Side-chain swaps in an antibody Fv against a glutaredoxin domain

The target was a glutaredoxin domain-containing protein from Cytophagales.

Target sequence: MQKLKPLLYGTDWCPKTTGFRNYFQLMGISYEYFNVEKDPDAEQAVKDMNNGKIKFPMVVIGEKKLKNPSIQDLNIALNSYGLLTQEAE

Starting Fv, numbered sequentially along each chain: VH: QVQLVQSGAEVKKPGASVKVSCKASGYTFIDEYIEWVRQAPRQGLEWMGEIFAFNGTTRLNQKFKDRVTMTRDTSTSTVYMELSSLRSEDTAVYYCARSDDETDDEYWGQGTLVTVSS VL: DIVMTQTPLSLSVTPGQPASISCRSSQSLLFSDGSVFLYWYLHKPGQPPQLLIYEVSNRASGVPDRFSGSGSGTDFTLKISRVEAEDVGVYYCMQSSKEQFTFGGGTKVEIK

Every structure and every effect on binding described here was predicted by computation, not measured.

The first round swapped VL Ser35 to Asn in CDR-L1, and the modelled interaction got stronger. Serine had only grazed target Lys53. Asparagine lay against target Lys53 and Ile54 and hydrogen-bonded to the backbone of Gly52 and Ile54, probably because its longer amide could reach that loop. VL Asp33 gave up its contacts there, while VL Phe31 gained target Val36 and VH Arg59 bonded to the backbone of target Trp13. This variant became the parent, the design on which further swaps were made and judged.

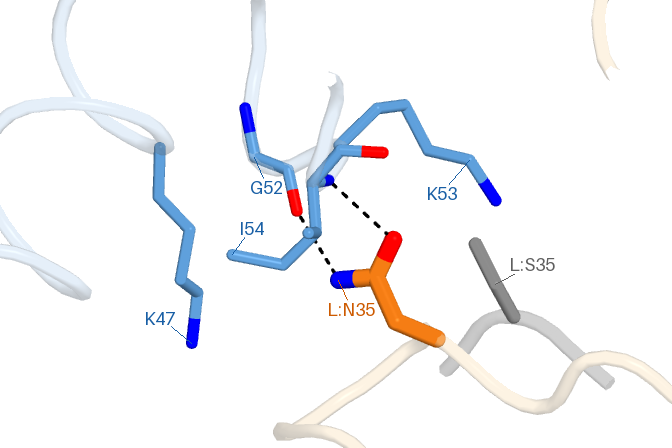
VL Ser35 to Asn, with the old side chain gray, the new one orange, and target Lys47, Gly52, Lys53 and Ile54 blue. Here and below, any dashes link polar atoms that lie close in one sampled model; the text follows the consensus of the predictions, so the two can differ.

Round two changed VL Ser32 to Asn in the same loop, and predicted affinity was far lower. Serine had nestled against target Glu43 and Ile54. The variant could not be placed reliably on the target, so crowding by the larger amide was only a possible explanation. The parent kept serine.

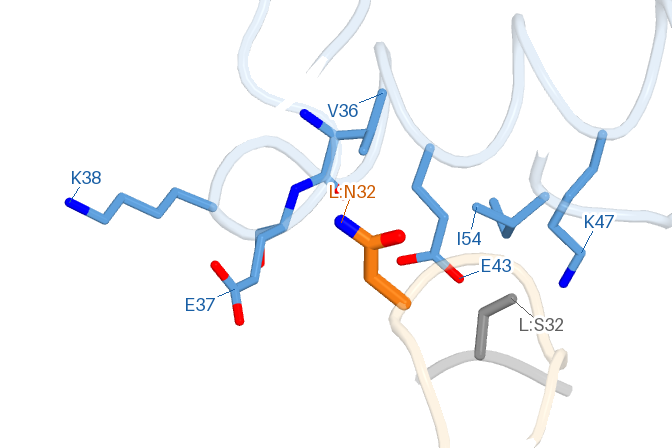
VL Ser32 to Asn, overlaid on the parent's pose near target Glu43, Lys47 and Ile54.

With VH Phe52 to Asn, in CDR-H2, the modelled interaction got much weaker. The ring had covered Pro15, Lys16, Gly19 and Phe20 on a target helix. No dependable pose emerged for the variant, but a small polar amide was presumably a poor substitute for that broad nonpolar face. The swap was dropped.

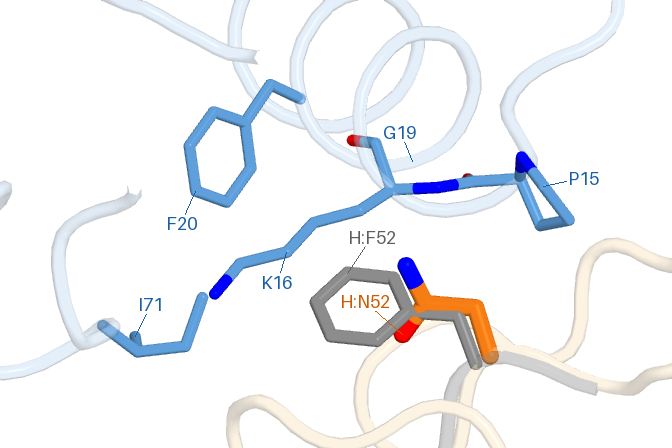
VH Phe52 to Asn, overlaid on the parent's pose beside target Pro15, Lys16, Gly19 and Phe20.

Round four swapped VH Gly56 to Ala, also in CDR-H2, and gave higher predicted affinity. Neither residue touched the target consistently, so contacts did not explain the gain. Alanine restricts the backbone more than glycine and may have steadied the loop. It was carried forward.

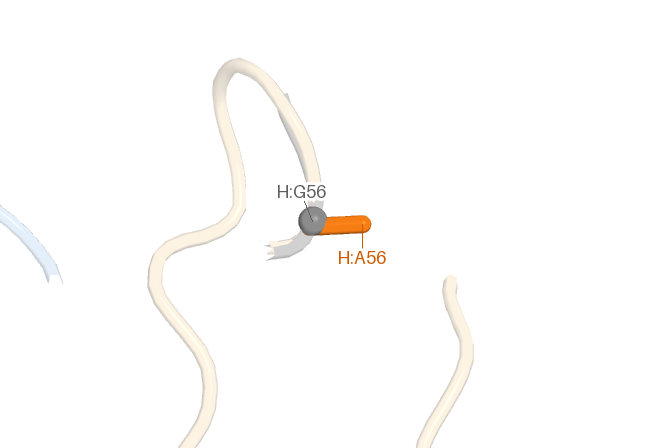
VH Gly56 to Ala, with no target residue near enough to draw.

Next came VH Phe52 to Ile, which left predicted affinity far below the new parent's. The ring's packing on the target helix gave way to a complex too uncertain to interpret. Isoleucine is nonpolar but short and branched, which suggested that hydrophobicity alone was insufficient here. Phenylalanine stayed.

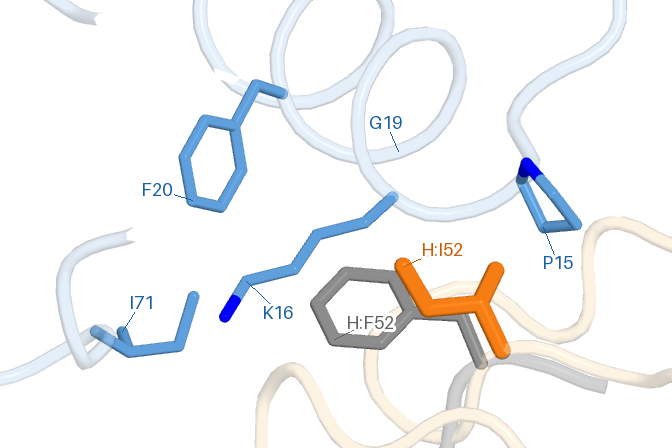
VH Phe52 to Ile, superimposed on the parent's pose by target Pro15, Lys16, Gly19 and Phe20.

Swapping VH Phe54 to Met in CDR-H2 made the modelled interaction much weaker. Phenylalanine had rested against target Tyr23 and Ile71. Methionine reached both and added target Gly19, though VH Thr57 lost its own contact with that glycine. A flexible chain apparently could touch the same neighbours without fitting them as well as a rigid ring. The parent was unchanged.

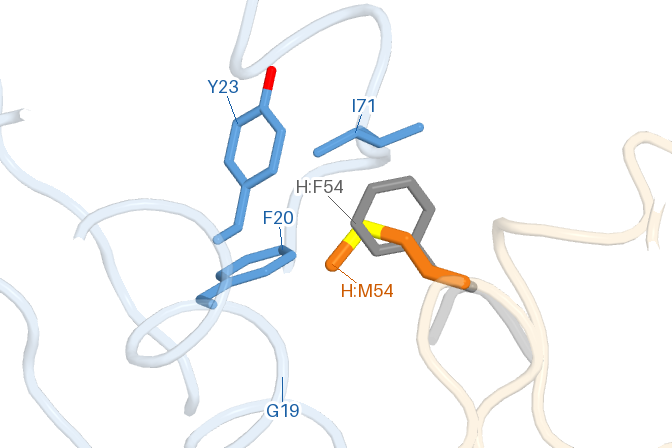
VH Phe54 to Met among target Gly19, Phe20, Tyr23 and Ile71.

In round seven, VH Tyr33 to Leu in CDR-H1 produced higher predicted affinity. Tyrosine had touched target Pro15 and Lys16, whereas leucine met only Pro15. Elsewhere, VH Asp101 formed a salt bridge with target Lys55, and VL Phe101 settled against target Trp13. The smaller side chain may have let neighbouring loops seat better, although neither new contact could be singled out as the cause. Leucine joined the parent.

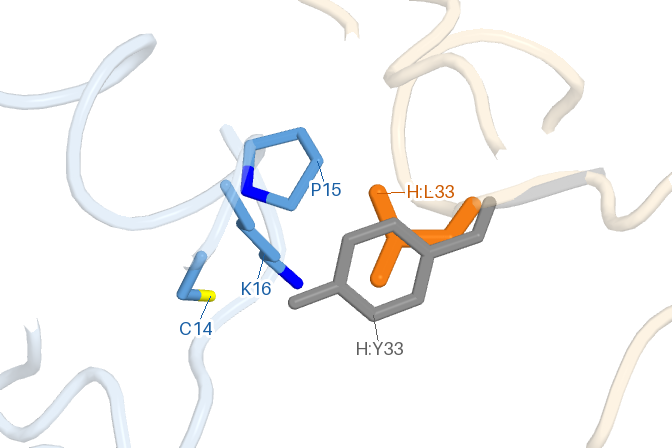
VH Tyr33 to Leu beside target Cys14, Pro15 and Lys16.

Round eight tried VH Phe52 to Met, and the modelled interaction became far weaker. Methionine held on to target Pro15 and Lys16 but missed Gly19 and Phe20. VH Asn55 and VH Thr57 also stopped packing against target Gly19, and the threonine lost its hydrogen bond to the backbone of target Pro15. The ring thus seemed to help position its own loop on the helix, and it was retained.

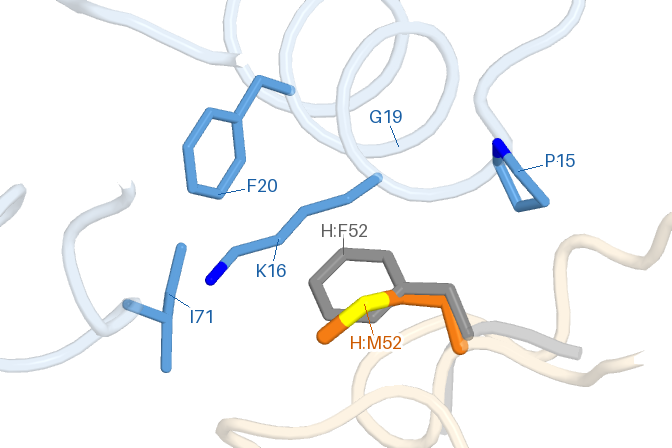
VH Phe52 to Met with target Pro15, Lys16, Gly19 and Phe20.

After VL Ser96 to Gly, in CDR-L3, predicted affinity was about the same. Serine had just brushed target Trp13, and glycine made no lasting contact. VL Ser32 and VL Asp33 gained hydrogen bonds to target Lys47 and Lys53, respectively, while VL Phe31 lost target Val36 and Phe56 and VH Arg59 lost its bond to target Trp13. These shifts may have cancelled out. The parent kept serine.

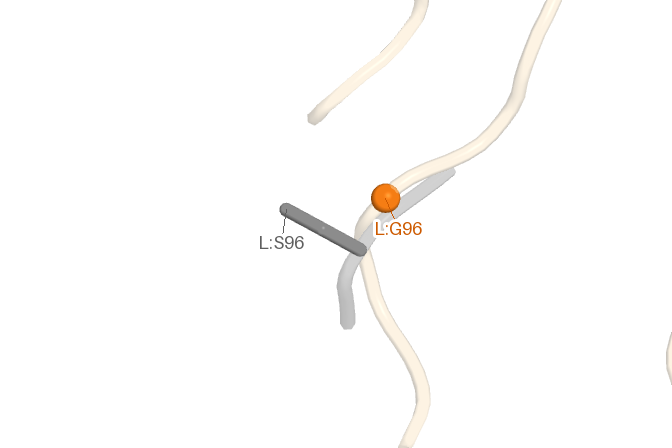
VL Ser96 to Gly, with no target residue within drawing range.

Round ten swapped VH Asp101 to Ile in CDR-H3 and left the modelled interaction essentially unchanged. Aspartate's salt bridge to target Lys55 and hydrogen bond to target Asn68 were replaced by simple packing against Asn68. Charged groups pay a price for shedding water when they pair, so the bridge may have been worth little overall. The swap was not adopted.

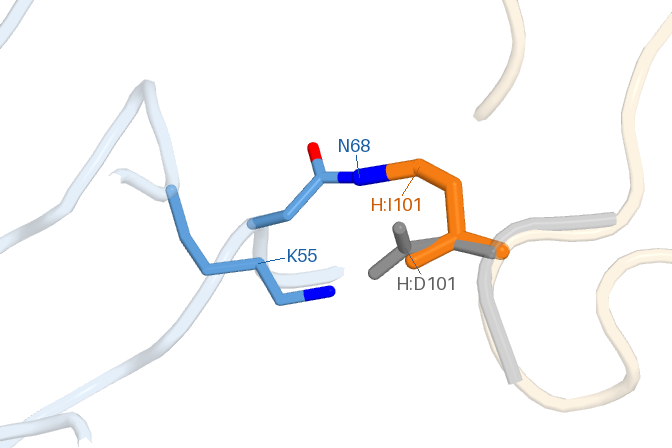
VH Asp101 to Ile near target Lys55 and Asn68.

VH Asp31 to Glu, in CDR-H1, gave lower predicted affinity. Glutamate preserved the contact with target Ser70 and the hydrogen bond to the backbone of target Ile71, but the bond from its own backbone to target Lys16 was gone. It also leaned on Ile71, as VH Phe52 now did, while VH Ile30 lost that contact. With the charge unaltered, the extra length probably disturbed the fit. Aspartate remained.

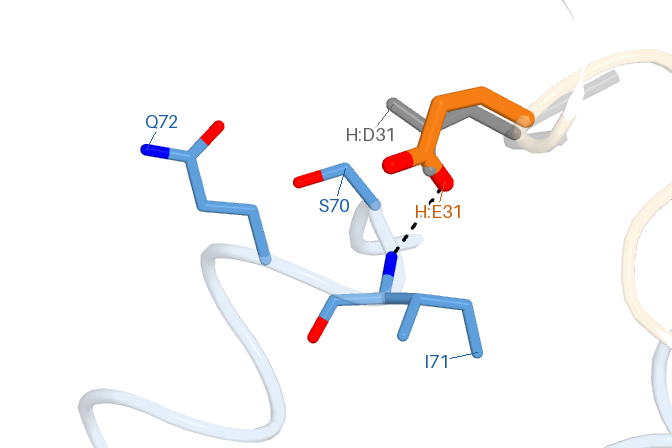
VH Asp31 to Glu alongside target Ser70, Ile71 and Gln72.

Round twelve changed VH Phe52 to Trp, and the modelled interaction got weaker. Tryptophan still covered target Lys16, Gly19 and Phe20, but not Pro15. Hydrogen bonds also disappeared from VH Asp31 to target Lys16 and Ile71, and from VL Asn35 to target Gly52. The loss was milder than with methionine, suggesting that an aromatic face helped but that the larger ring shifted the binder. The parent stood.

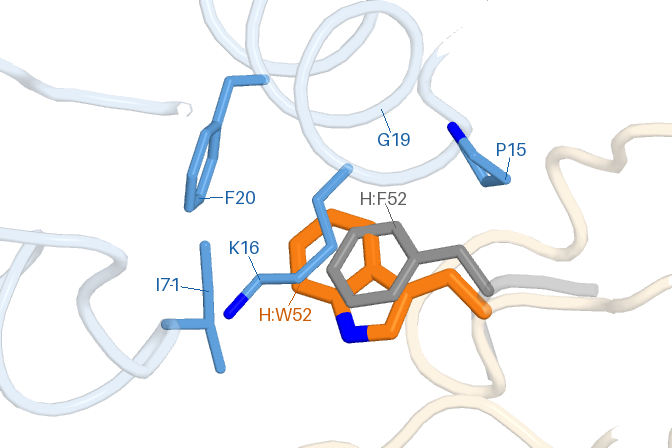
VH Phe52 to Trp with target Pro15, Lys16, Gly19, Phe20 and Ile71.

For VH Thr57 to Ser, in CDR-H2, predicted affinity came out far lower. Threonine had hydrogen-bonded to the backbone of target Pro15 while fitting against Pro15, Thr18 and Gly19. Serine kept only the packing with Pro15. Both carry a hydroxyl, so threonine's methyl group likely filled space and also aimed that hydroxyl at its partner. The swap was discarded.

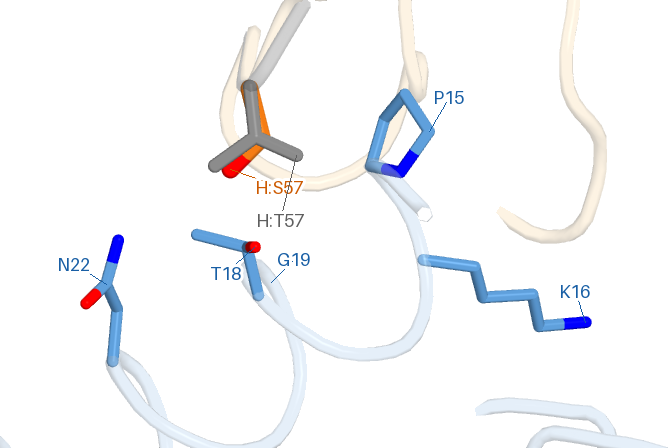
VH Thr57 to Ser beside target Pro15, Thr18 and Gly19.

Round fourteen introduced VH Phe52 to Leu, making the modelled interaction much weaker. The variant had no trustworthy placement, so its contacts could not be compared. Leucine presumably lacked the flat surface that phenylalanine laid over target Gly19, where the absence of a side chain leaves the helix open to close approach. Phenylalanine was kept.

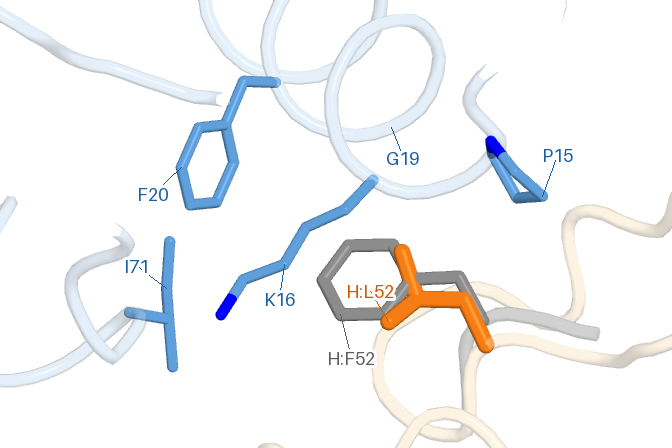
VH Phe52 to Leu, overlaid on the parent's pose near target Pro15, Lys16, Gly19 and Phe20.

The swap of VH Asp101 to Arg made no appreciable difference to predicted affinity. Arginine gave up the salt bridge to target Lys55, bonded to the backbone of target Asn68 and brought its positive charge near target Lys16. VL Ser32 also lost its hydrogen bond to target Glu43. Tolerance of a reversed charge suggested that this CDR-H3 position contributed little. The parent retained aspartate.

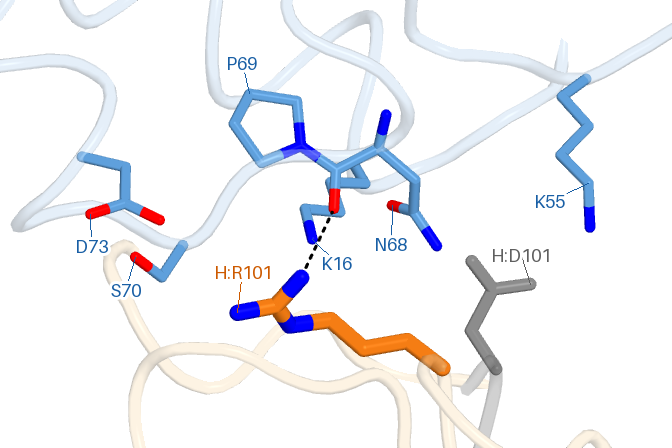
VH Asp101 to Arg among target Lys16, Lys55 and Asn68.

Round sixteen swapped VH Ile30 to Leu in CDR-H1, and predicted affinity was lower. Isoleucine had sat against target Ile71, whereas leucine found no stable contact. The two are isomers, so the position of the branch probably decided whether the side chain met its partner. Isoleucine stayed.

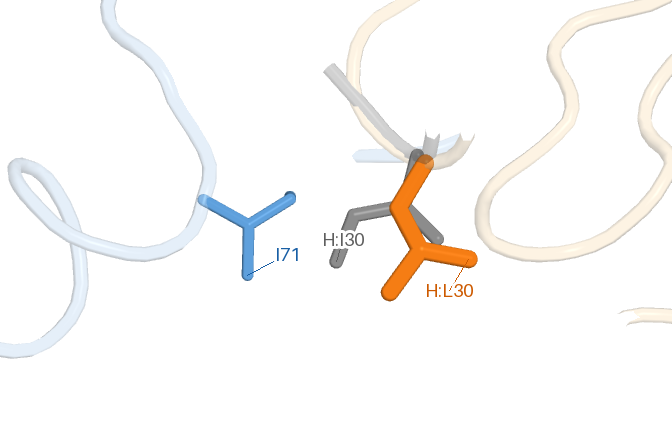
VH Ile30 to Leu next to target Ile71.

The best design overall combined VL Ser35 to Asn, VH Gly56 to Ala and VH Tyr33 to Leu. Its predicted affinity was far higher than that of the starting Fv, and its interface was modelled with confidence.

Final sequence: VH: QVQLVQSGAEVKKPGASVKVSCKASGYTFIDELIEWVRQAPRQGLEWMGEIFAFNATTRLNQKFKDRVTMTRDTSTSTVYMELSSLRSEDTAVYYCARSDDETDDEYWGQGTLVTVSS VL: DIVMTQTPLSLSVTPGQPASISCRSSQSLLFSDGNVFLYWYLHKPGQPPQLLIYEVSNRASGVPDRFSGSGSGTDFTLKISRVEAEDVGVYYCMQSSKEQFTFGGGTKVEIK

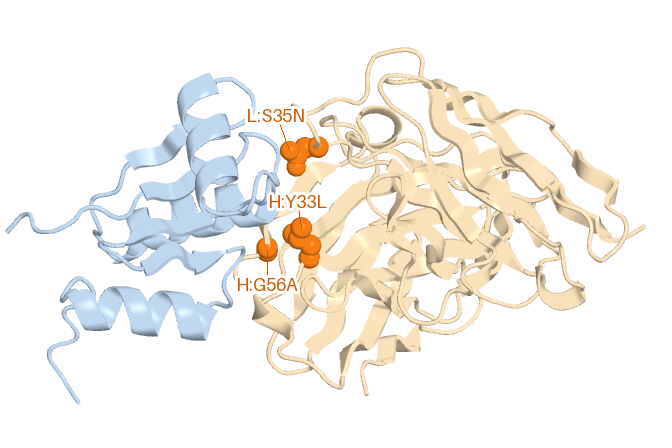
The whole final complex, with the target pale blue, the binder pale orange and the side chains that differ from the start as orange spheres.

The predictions favored a close fit of CDR-H2 to the target helix from Pro15 to Tyr23. That meant phenylalanine at VH 52 over target Pro15, Lys16, Gly19 and Phe20, phenylalanine at VH 54 against target Tyr23 and Ile71, and threonine at VH 57 for both packing and a hydrogen bond. Alanine was preferred to glycine at VH 56, and leucine to the bulkier tyrosine at VH 33. Around target Ile71, the models favored the beta-branched VH Ile30 and the short acid VH Asp31. At the target loop from Gly52 to Ile54, they favored an amide able to reach the backbone, VL Asn35, alongside the small VL Ser32.

The swaps to avoid, by these predictions, were replacing either CDR-H2 phenylalanine with a nonaromatic side chain, enlarging VH 52, VH 31 or VL 32, and making the seemingly conservative changes to serine at VH 57 or leucine at VH 30. Charge at VH 101 and the side chain at VL 96 mattered little among the variants tried.